A minibinder on the strands of a cupin domain

The surface that the binder covered was a largely hydrophobic stretch of β-strands, bordered by acidic residues and the N-terminal segment of the target, a cupin type-2 domain-containing protein from Parahaliea mediterranea. All structures and binding effects described here were computed, not measured.

Target: MCSLDEIKERLTGEPVEYLEFMRLPSLSCGLYRLGKGSNDMQSPHDDDEVYYVLEGHAMMEIGGERKSVGPGSIVFVGATESHSFFEIDEDMLLLVFFAAASPLVQDSKSRATRYDRFRREAPN

Starting binder: RYRRVAVLVSDDPNAFDRENFDREVETPDGETVRVSPGDPDYEIVFLDLEWKGEPLTIVLVLRRLR

Here is the predicted structure of the unmutated complex.
């Protein structure tokens, strides 16, 4: 059992901050903080990502497709896909999972994906 | 190397039979695939987390790239 409340306490309070807290052979996990009104200026990542929203509300754009996200939202982002959060109207806290986990020292890699970029909250 | 196939989320840590995980899951593009723990094409990762005092179990279904 890993307490995200305890991991959140390790954040330093910067308006844009990422903290990796778990690394497995197949994936890594981290907490991502985006303060209200912040500007999420990400470059595309080398690995597939999944976001799970813990707190906050914002809009998210992936490859020109836009949707609102809030607590419980699950978002898939394929490797190298352009994405950003915008209209961040509450402080955001997200779980982020990177598949095909590159070691922290790996150089950039680009991959495309055919996977759907947005999902509703997971069904029971 | 892996690609994510599915994510399942539950507030019940016993919602999944982890030793005999054998079920259909929906891919991000809307296809349905059947996955079991012994399938060489898939790795299934169970994360037992806690958020605001409640269990948060996340299952990541990862497809191996060949």
């Amino acid at each position: 059992m890993c307490s995200l409340d305890e991991i959140k306490e390790r954040l330093t309070g910067e308006p844009v901050e990422y903290l990796e807290f778990m690394r497995l052979p197949s994936l890594s996990c981290g907490l991502y903080r985006l303060g209200k009104g912040s500007n999420d200026m990400q470059s595309p990542h080398d690995d597939d990502e999944v976001y799970y929203v813990l707190e906050g509300h914002a809009m998210m754009e992936i490859g020109g497709e836009r949707k609102s996200v809030g607590p419980g939202s699950i978002v898939f982002v394929g490797a190298t896909e352009s994405h950003s959060f915008f209209e961040i109207d509450e402080d955001m806290l997200l779980l982020v999972f990177f598949a095909a986990a590159s070691p922290l020292v790996q150089d950039s890699k680009s991959r495309a994906t055919r996977y759907d970029r947005f999902r509703r909250e997971a069904p029971n | 190397r892996y690609r994510r196939v599915a994510v399942l989320v539950s507030d019940d840590p016993n919602a999944f039979d982890r030793e005999n995980f054998d079920r259909e899951v929906e891919t991000p593009d809307g296809e349905t695939v059947r996955v079991s723990p012994g399938d060489p094409d898939y790795e299934i990762v169970f994360l037992d987390l806690e958020w605001k005092g409640e269990p948060l179990t996340i299952v990541l279904v990862l497809r191996r790239l060949r």

The first strand of the 66-residue binder lay against the target's Val50, Tyr52 and Phe76. Its fourth and fifth strands covered the target's Leu27 and Phe97, and the fourth also paired with the backbone of the target's Cys2 and Leu4. Each variant was made from the best design so far, called the working design. Below, swapped residues belong to the binder, and the partners they touch belong to the target.

The first swap, R1L, replaced a terminal arginine that only grazed the target's Ala100. It was predicted to be tolerated but brought no gain, so the starting design stayed. The pose shifted and leucine brushed Ala101 instead, suggesting that neither side chain contributed much.

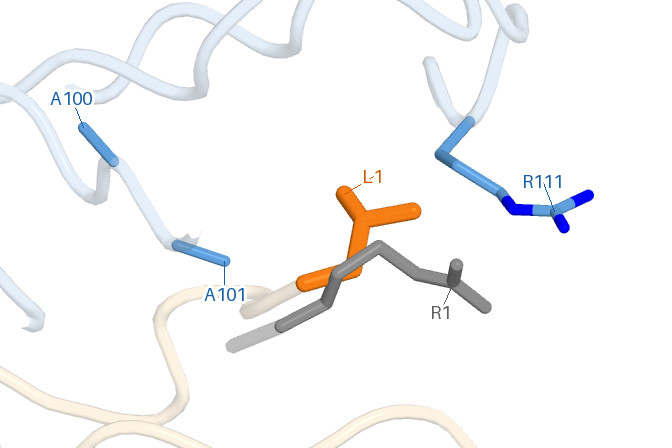
R1L near the target's Ala100, Ala101 and Arg111, with the old side chain gray, the new one orange and target residues blue. Dashes in these pictures mark polar contacts in a single prediction; a bond that most other predictions lack is treated as absent in the text.

The next variant combined R3Q, E26H, E50D and G53L. Arg3 had formed a salt bridge with the target's Asp48, and Glu50 had touched Met1 and paired with the backbone of Cys2 and Leu4. Gly53 had skimmed Asp5, and Glu26 had no steady partner. The set was predicted to be severely damaging, and no reliable pose emerged. Aspartate favors strands less than glutamate and may have weakened the pairing, though no single swap could be blamed.

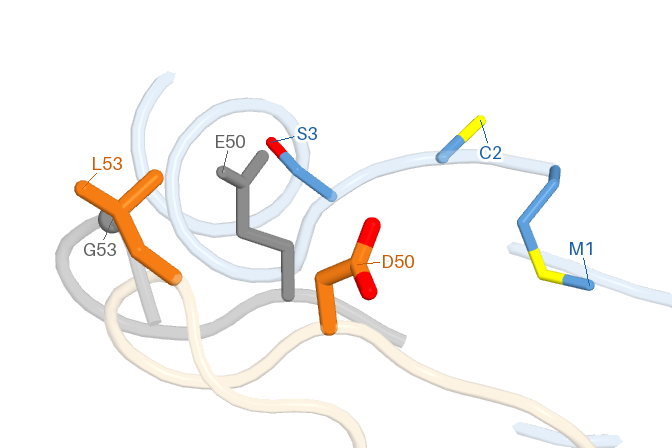
E50D and G53L beside the target's Met1, Cys2 and Ser3.

Y2F, V7I, E26T and L60K came together. Tyr2 had rested on the target's Ser26 and Ala100, Val7 on Val50 and Phe76, and Leu60 on Leu27 and Phe97, while Glu26 lacked a partner. These swaps were also predicted to be severely damaging, leaving the binder's placement uncertain. Burying lysine's charge against hydrophobic side chains was a plausible cause.

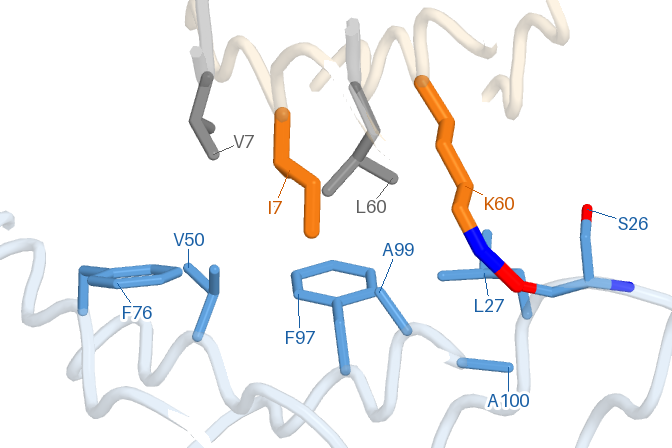
V7I and L60K with the target's Leu27, Val50, Phe76 and Phe97.

R4F changed a first-strand arginine that lay against the target's Val50 and Phe76. The swap was predicted to be advantageous and gave a new working design. In a shifted pose, phenylalanine kept both partners, added Asp48, Glu49, Phe97, Phe98 and Ala99, and made a backbone hydrogen bond to Asp48. The ring probably filled this largely nonpolar site better than a flexible, charged chain.

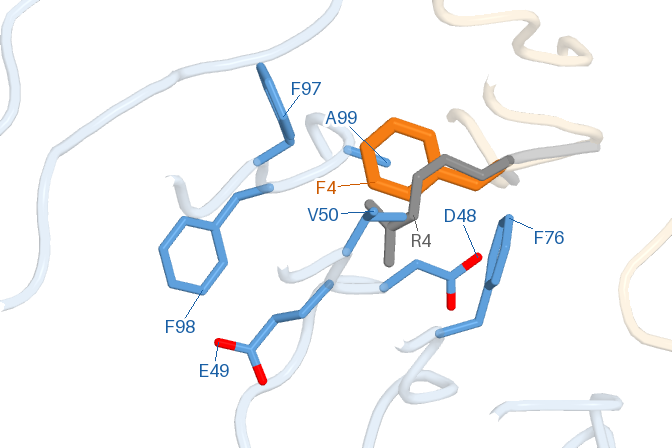
R4F among the target's Asp48, Glu49, Val50, Phe76, Phe97, Phe98 and Ala99.

In the variant with D29N, E43S and L62V, Asp29 had been glancing off the target's Thr113 and Tyr115, Glu43 hydrogen-bonding to Ser26, and Leu62 covering Leu27 and Ala99. The changes were predicted to be tolerated and were not kept. All three new residues made only faint contact, so the lost interactions were probably of little weight.

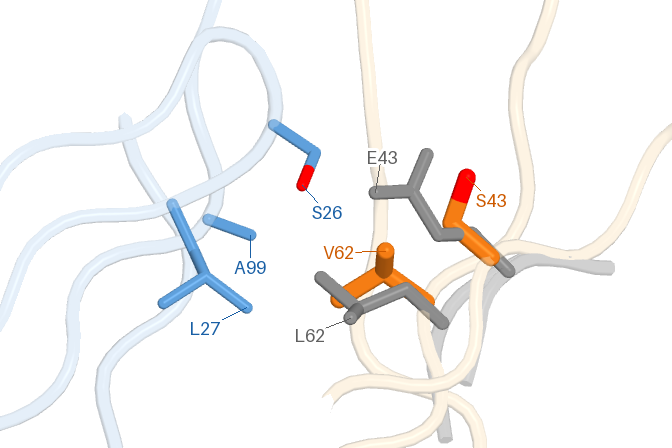
L62V and E43S near the target's Ser26, Leu27 and Ala99.

L47V, K52F and L62F followed. Leu47 had packed against the target's Met22 and Phe97, Lys52 had made a salt bridge with Glu55 and a backbone hydrogen bond to Asp5, and Leu62 had met Leu27 and Ala99. The combination was predicted to be damaging. Phe62 added Ser26, but Val47 fell short of Phe97, and Phe52 kept only the backbone bond. Either loss could have outweighed the added contact.

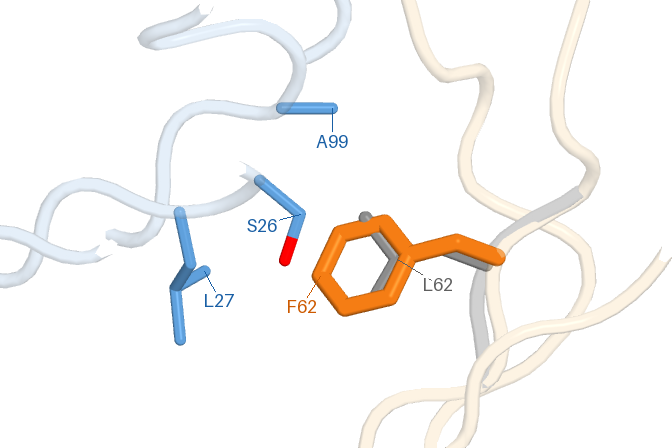
L62F against the target's Ser26, Leu27 and Ala99.

Another variant carried F4K, V9F, A15I and R23Q. Phe4 had filled the site around the target's Val50, Phe76 and Phe97, and Val9 had touched Tyr52 and Ile74. Ala15 had barely reached Asn124, and Arg23 had no steady contact. Together the swaps were predicted to be severely damaging. Phe9 kept valine's partners, while Lys4 stayed in the site and hydrogen-bonded to the backbone of Asp48 and Phe97. Those bonds may not have repaid the cost of burying a charge, and the binder's Val45 and Leu62 lost packing too.

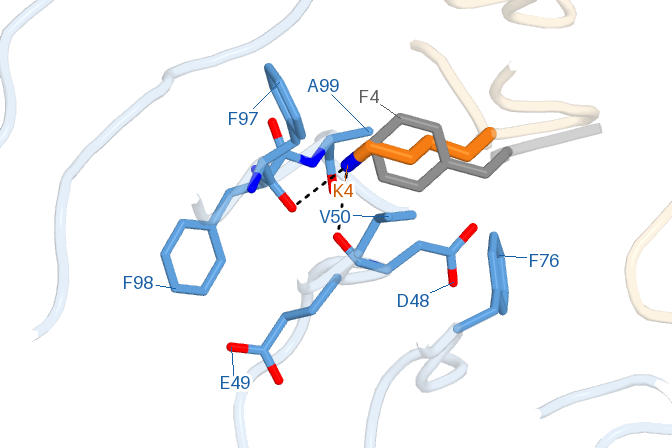
F4K with the target's Asp48, Val50, Phe76 and Phe97.

W51Y altered a fourth-strand tryptophan that contacted the target's Leu4, Asp5, Lys8, Leu54, Glu55 and Leu93. On its own it was predicted to be tolerated, and the working design stood. Tyrosine let go of Asp5 and Lys8 but kept the leucines and hydrogen-bonded to Glu55, apparently an even trade.

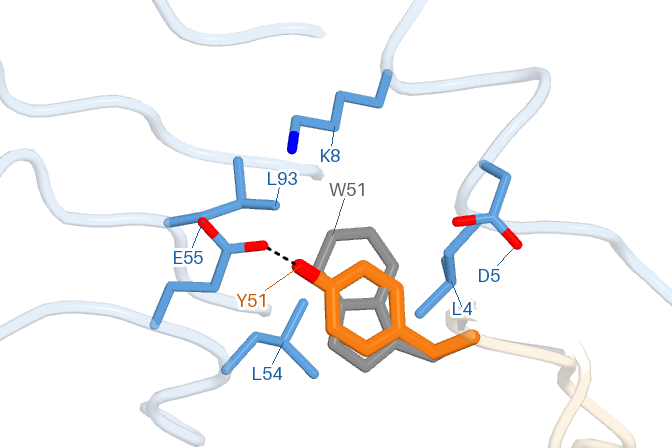
W51Y among the target's Leu4, Asp5, Lys8, Leu54, Glu55 and Leu93.

V9L lengthened a side chain resting on the target's Tyr52 and Ile74. Predicted to be tolerated, it was not adopted. Leucine met the same partners, so the extra carbon seemed to add nothing.

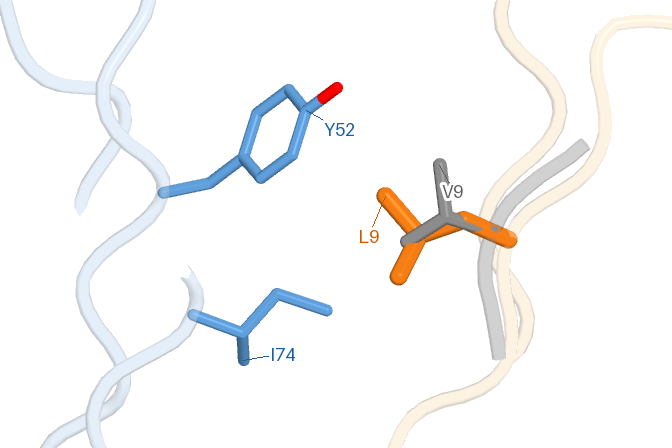
V9L beside the target's Tyr52 and Ile74.

R1D, F4L, L47Y and L60F were then combined. Arg1 had skimmed the target's loop from Ala100 to Ser102, Phe4 had occupied its site, Leu47 had touched Met22 and Phe97, and Leu60 had touched Leu27 and Phe97. This variant was predicted to be damaging. Asp1 settled on Ser102, Tyr47 added Leu27 and Cys29, and Phe60 added Val50, but Leu4 retained only Asp48 and Phe76. Extra bulk elsewhere apparently could not make up for an underfilled site.

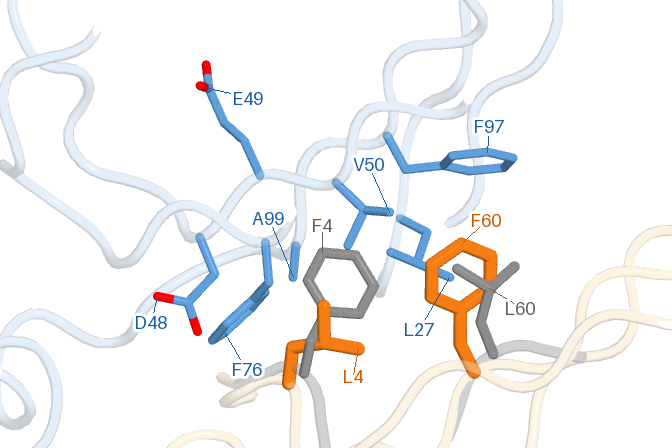
F4L and L60F with the target's Leu27, Asp48, Val50, Phe76 and Phe97.

Y2V, V7R, P28I and E50G each changed an interface residue. Tyr2 had contacted the target's Ser26 and Ala100, Val7 had met Val50 and Phe76, and Pro28 had met Phe76, Tyr115 and Asp116. Glu50 had paired with the N-terminal segment. The set was predicted to be severely damaging, with no dependable pose. A charge on the nonpolar patch and a flexible glycine in the paired strand were both credible causes.

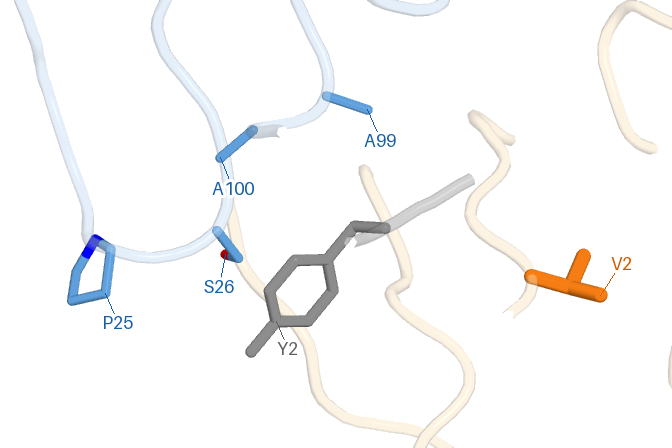
Y2V, laid onto the earlier design's pose, near the target's Pro25, Ser26, Ala99 and Ala100.

W51Y returned alongside P37K, D48N and T57A. Trp51 had sat among the target's Leu4, Leu54 and Leu93, and Asp48 had paired with the backbone of Cys2, while Pro37 and Thr57 had no steady contacts. The group was predicted to be advantageous, and all four swaps entered the working design. Tyr51 again hydrogen-bonded to Glu55, Asn48 only brushed Met1 and Cys2, and Lys37 and Ala57 still lacked partners. The binder's Glu26 and Asp29 gained salt bridges with the target's Arg117 and Arg111. Since W51Y alone had been neutral, the other swaps probably mattered, though their own contacts did not explain how.

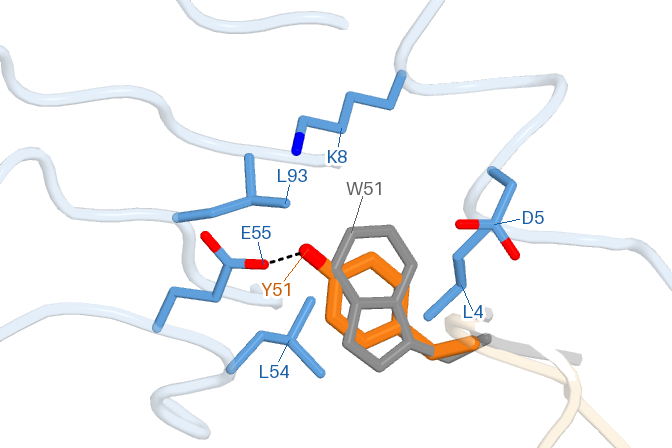
W51Y with the target's Leu4, Asp5, Leu54, Glu55 and Leu93.

S10K, P28F, N48Y and E50V came next. Ser10 had grazed the target's Glu121, Pro28 had lain on Phe76 and Tyr115, Asn48 had brushed Met1 and Cys2, and Glu50 had paired with Cys2 and Leu4. The swaps were predicted to be tolerated and were left behind. Lys10 made only light contact, Phe28 traded Tyr115 for Val50, and Tyr48 and Val50 of the binder both paired with the target's backbone. That pairing evidently did not require glutamate.

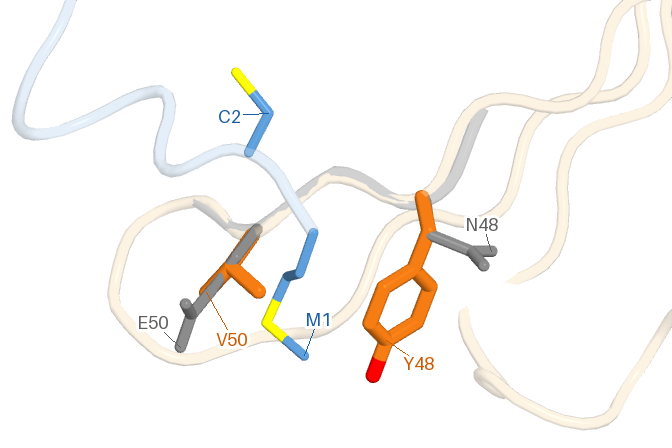
E50V and N48Y beside the target's Met1 and Cys2.

With L49A, G53E and L60V, the residues replaced were Leu49, on the target's Cys2, Leu4 and Leu95; Gly53, near Asp5; and Leu60, on Leu27 and Phe97. The variant was predicted to be advantageous and became the working design. Ala49 gave up Leu95, Glu53 barely met Asp5, and Val60 kept leucine's partners. The binder's Phe4 reached Leu27 and its Glu26 hydrogen-bonded to Arg119, although Arg3 and Glu26 lost their salt bridges. Smaller side chains may have let the sheet settle more snugly, but no swap was tested alone.

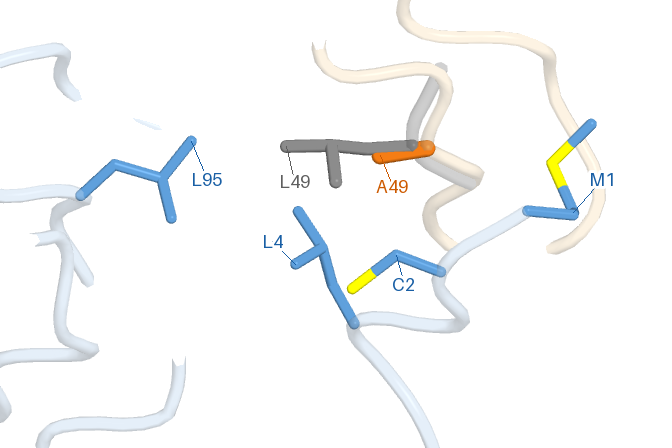
L49A near the target's Met1, Cys2, Leu4 and Leu95.

L47M, A49G and I58L changed Leu47, which touched the target's Cys2 and Phe97; Ala49, which touched Cys2 and Leu4; and Ile58, which touched Phe97. They were predicted to be damaging. Met47 and Leu58 both kept Phe97, with methionine also reaching Met22 and Cys29, but Gly49 lost Leu4 and scarcely met Cys2. Removing the methyl group may have left a gap and loosened the strand.

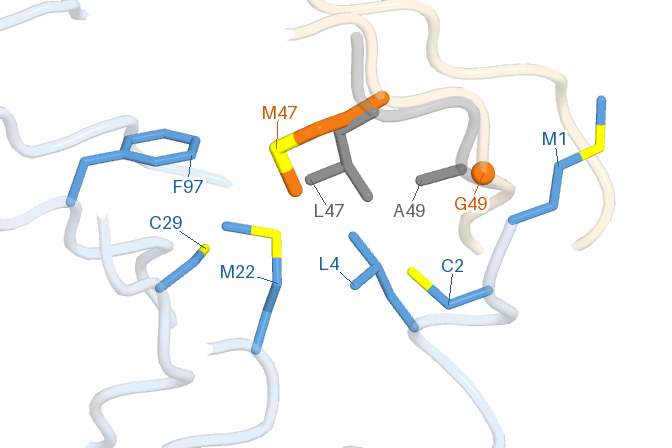
L47M and A49G with the target's Cys2, Leu4, Met22, Cys29 and Phe97.

A further variant joined D12S, P28W, E50Q and V60W. Asp12 had no steady partner, Pro28 had rested on the target's Phe76, Glu50 had paired with Cys2 and Leu4, and Val60 had met Leu27 and Phe97. The changes were predicted to be damaging. Ser12 grazed Asn124 and Gln50 preserved the pairing, while Trp28 added Asp116 and Arg119 and Trp60 added Met22 and Cys29. Yet the binder's Phe4 lost Leu27, Glu49 and Phe76, suggesting that the large rings crowded it.

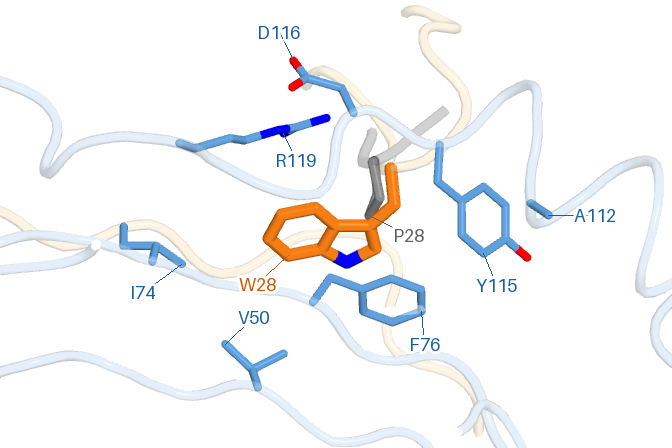
P28W near the target's Phe76, Tyr115, Asp116 and Arg119.

F4Y, D29V and Y51F were tried together. Phe4 had been enclosed in its site, Asp29 had leaned on the target's Tyr115, and Tyr51 had packed among leucines while hydrogen-bonding to Glu55. The trio was predicted to be severely damaging, and the binder could not be placed with confidence. A hydroxyl may have fitted poorly at position 4, and position 51 lost its hydrogen-bond donor, but the effects could not be separated.

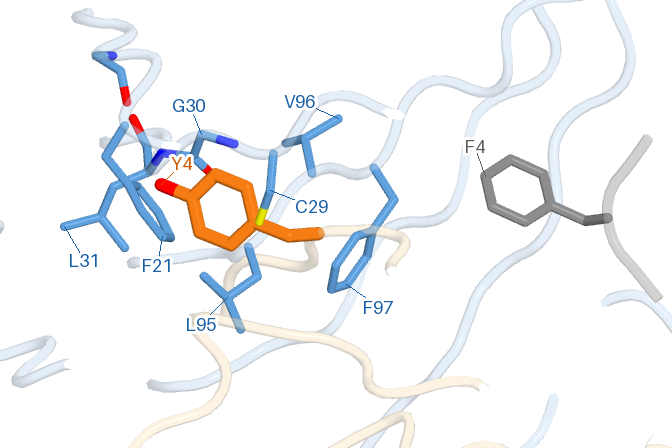
F4Y, laid onto the earlier design's pose, with the target's Phe21, Cys29, Leu95 and Phe97.

R1H, F4L, P28Q and L56M replaced Arg1, which skimmed the target's loop at Ala100; Phe4, in its site; Pro28, on Phe76; and Leu56, on Tyr52. This combination was predicted to be damaging. His1 met Ser102, Gln28 kept Phe76, and Met56 added Leu4 and Leu54. The binder's Leu4, however, missed Leu27, Phe76, Phe97 and Phe98, again suggesting that leucine was too small.

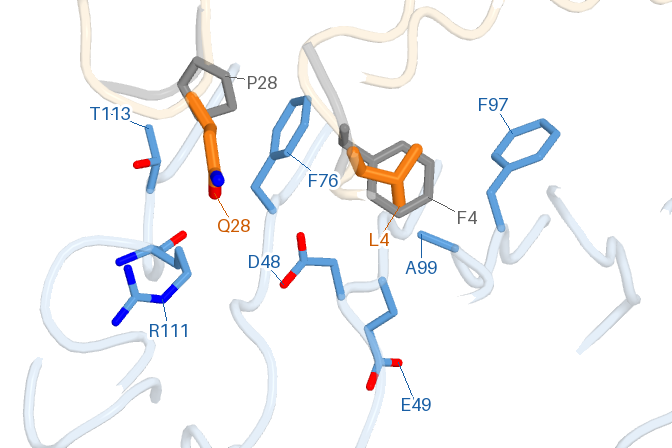
F4L and P28Q with the target's Asp48, Glu49, Phe76, Phe97 and Ala99.

The best design overall carried R4F, P37K, D48N, L49A, W51Y, G53E, T57A and L60V. It had a confidently modelled interface and was predicted to be far better than the start.

Final binder: RYRFVAVLVSDDPNAFDRENFDREVETPDGETVRVSKGDPDYEIVFLNAEYKEEPLAIVVVLRRLR

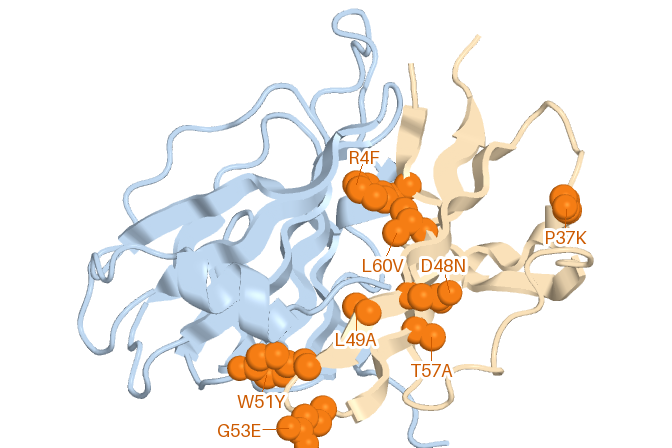
The final complex, with the target pale blue, the binder pale orange and side chains that differ from the start shown as orange spheres.

The predictions favored, most clearly, phenylalanine at binder position 4, among the target's Val50, Phe76 and Phe97. Arginine did less well there, and every variant with lysine, leucine or tyrosine was predicted to be damaging, although each carried other swaps. Around this anchor they favored modest aliphatic side chains: valine at 7, valine or leucine at 9, leucine at 47, isoleucine at 58 and valine at 60. Variants with a charge at 7 or 60, or a large ring at 60, fared poorly.

Along the target's N-terminal segment, the predictions favored an intact paired strand at binder positions 48 to 50, with alanine at 49, glutamate or valine at 50, and glycine at neither. They also favored tyrosine or tryptophan at 51, against the target's leucines, and lysine at 52, facing its Glu55. Added contacts elsewhere did not compensate in variants that disturbed the packing at position 4.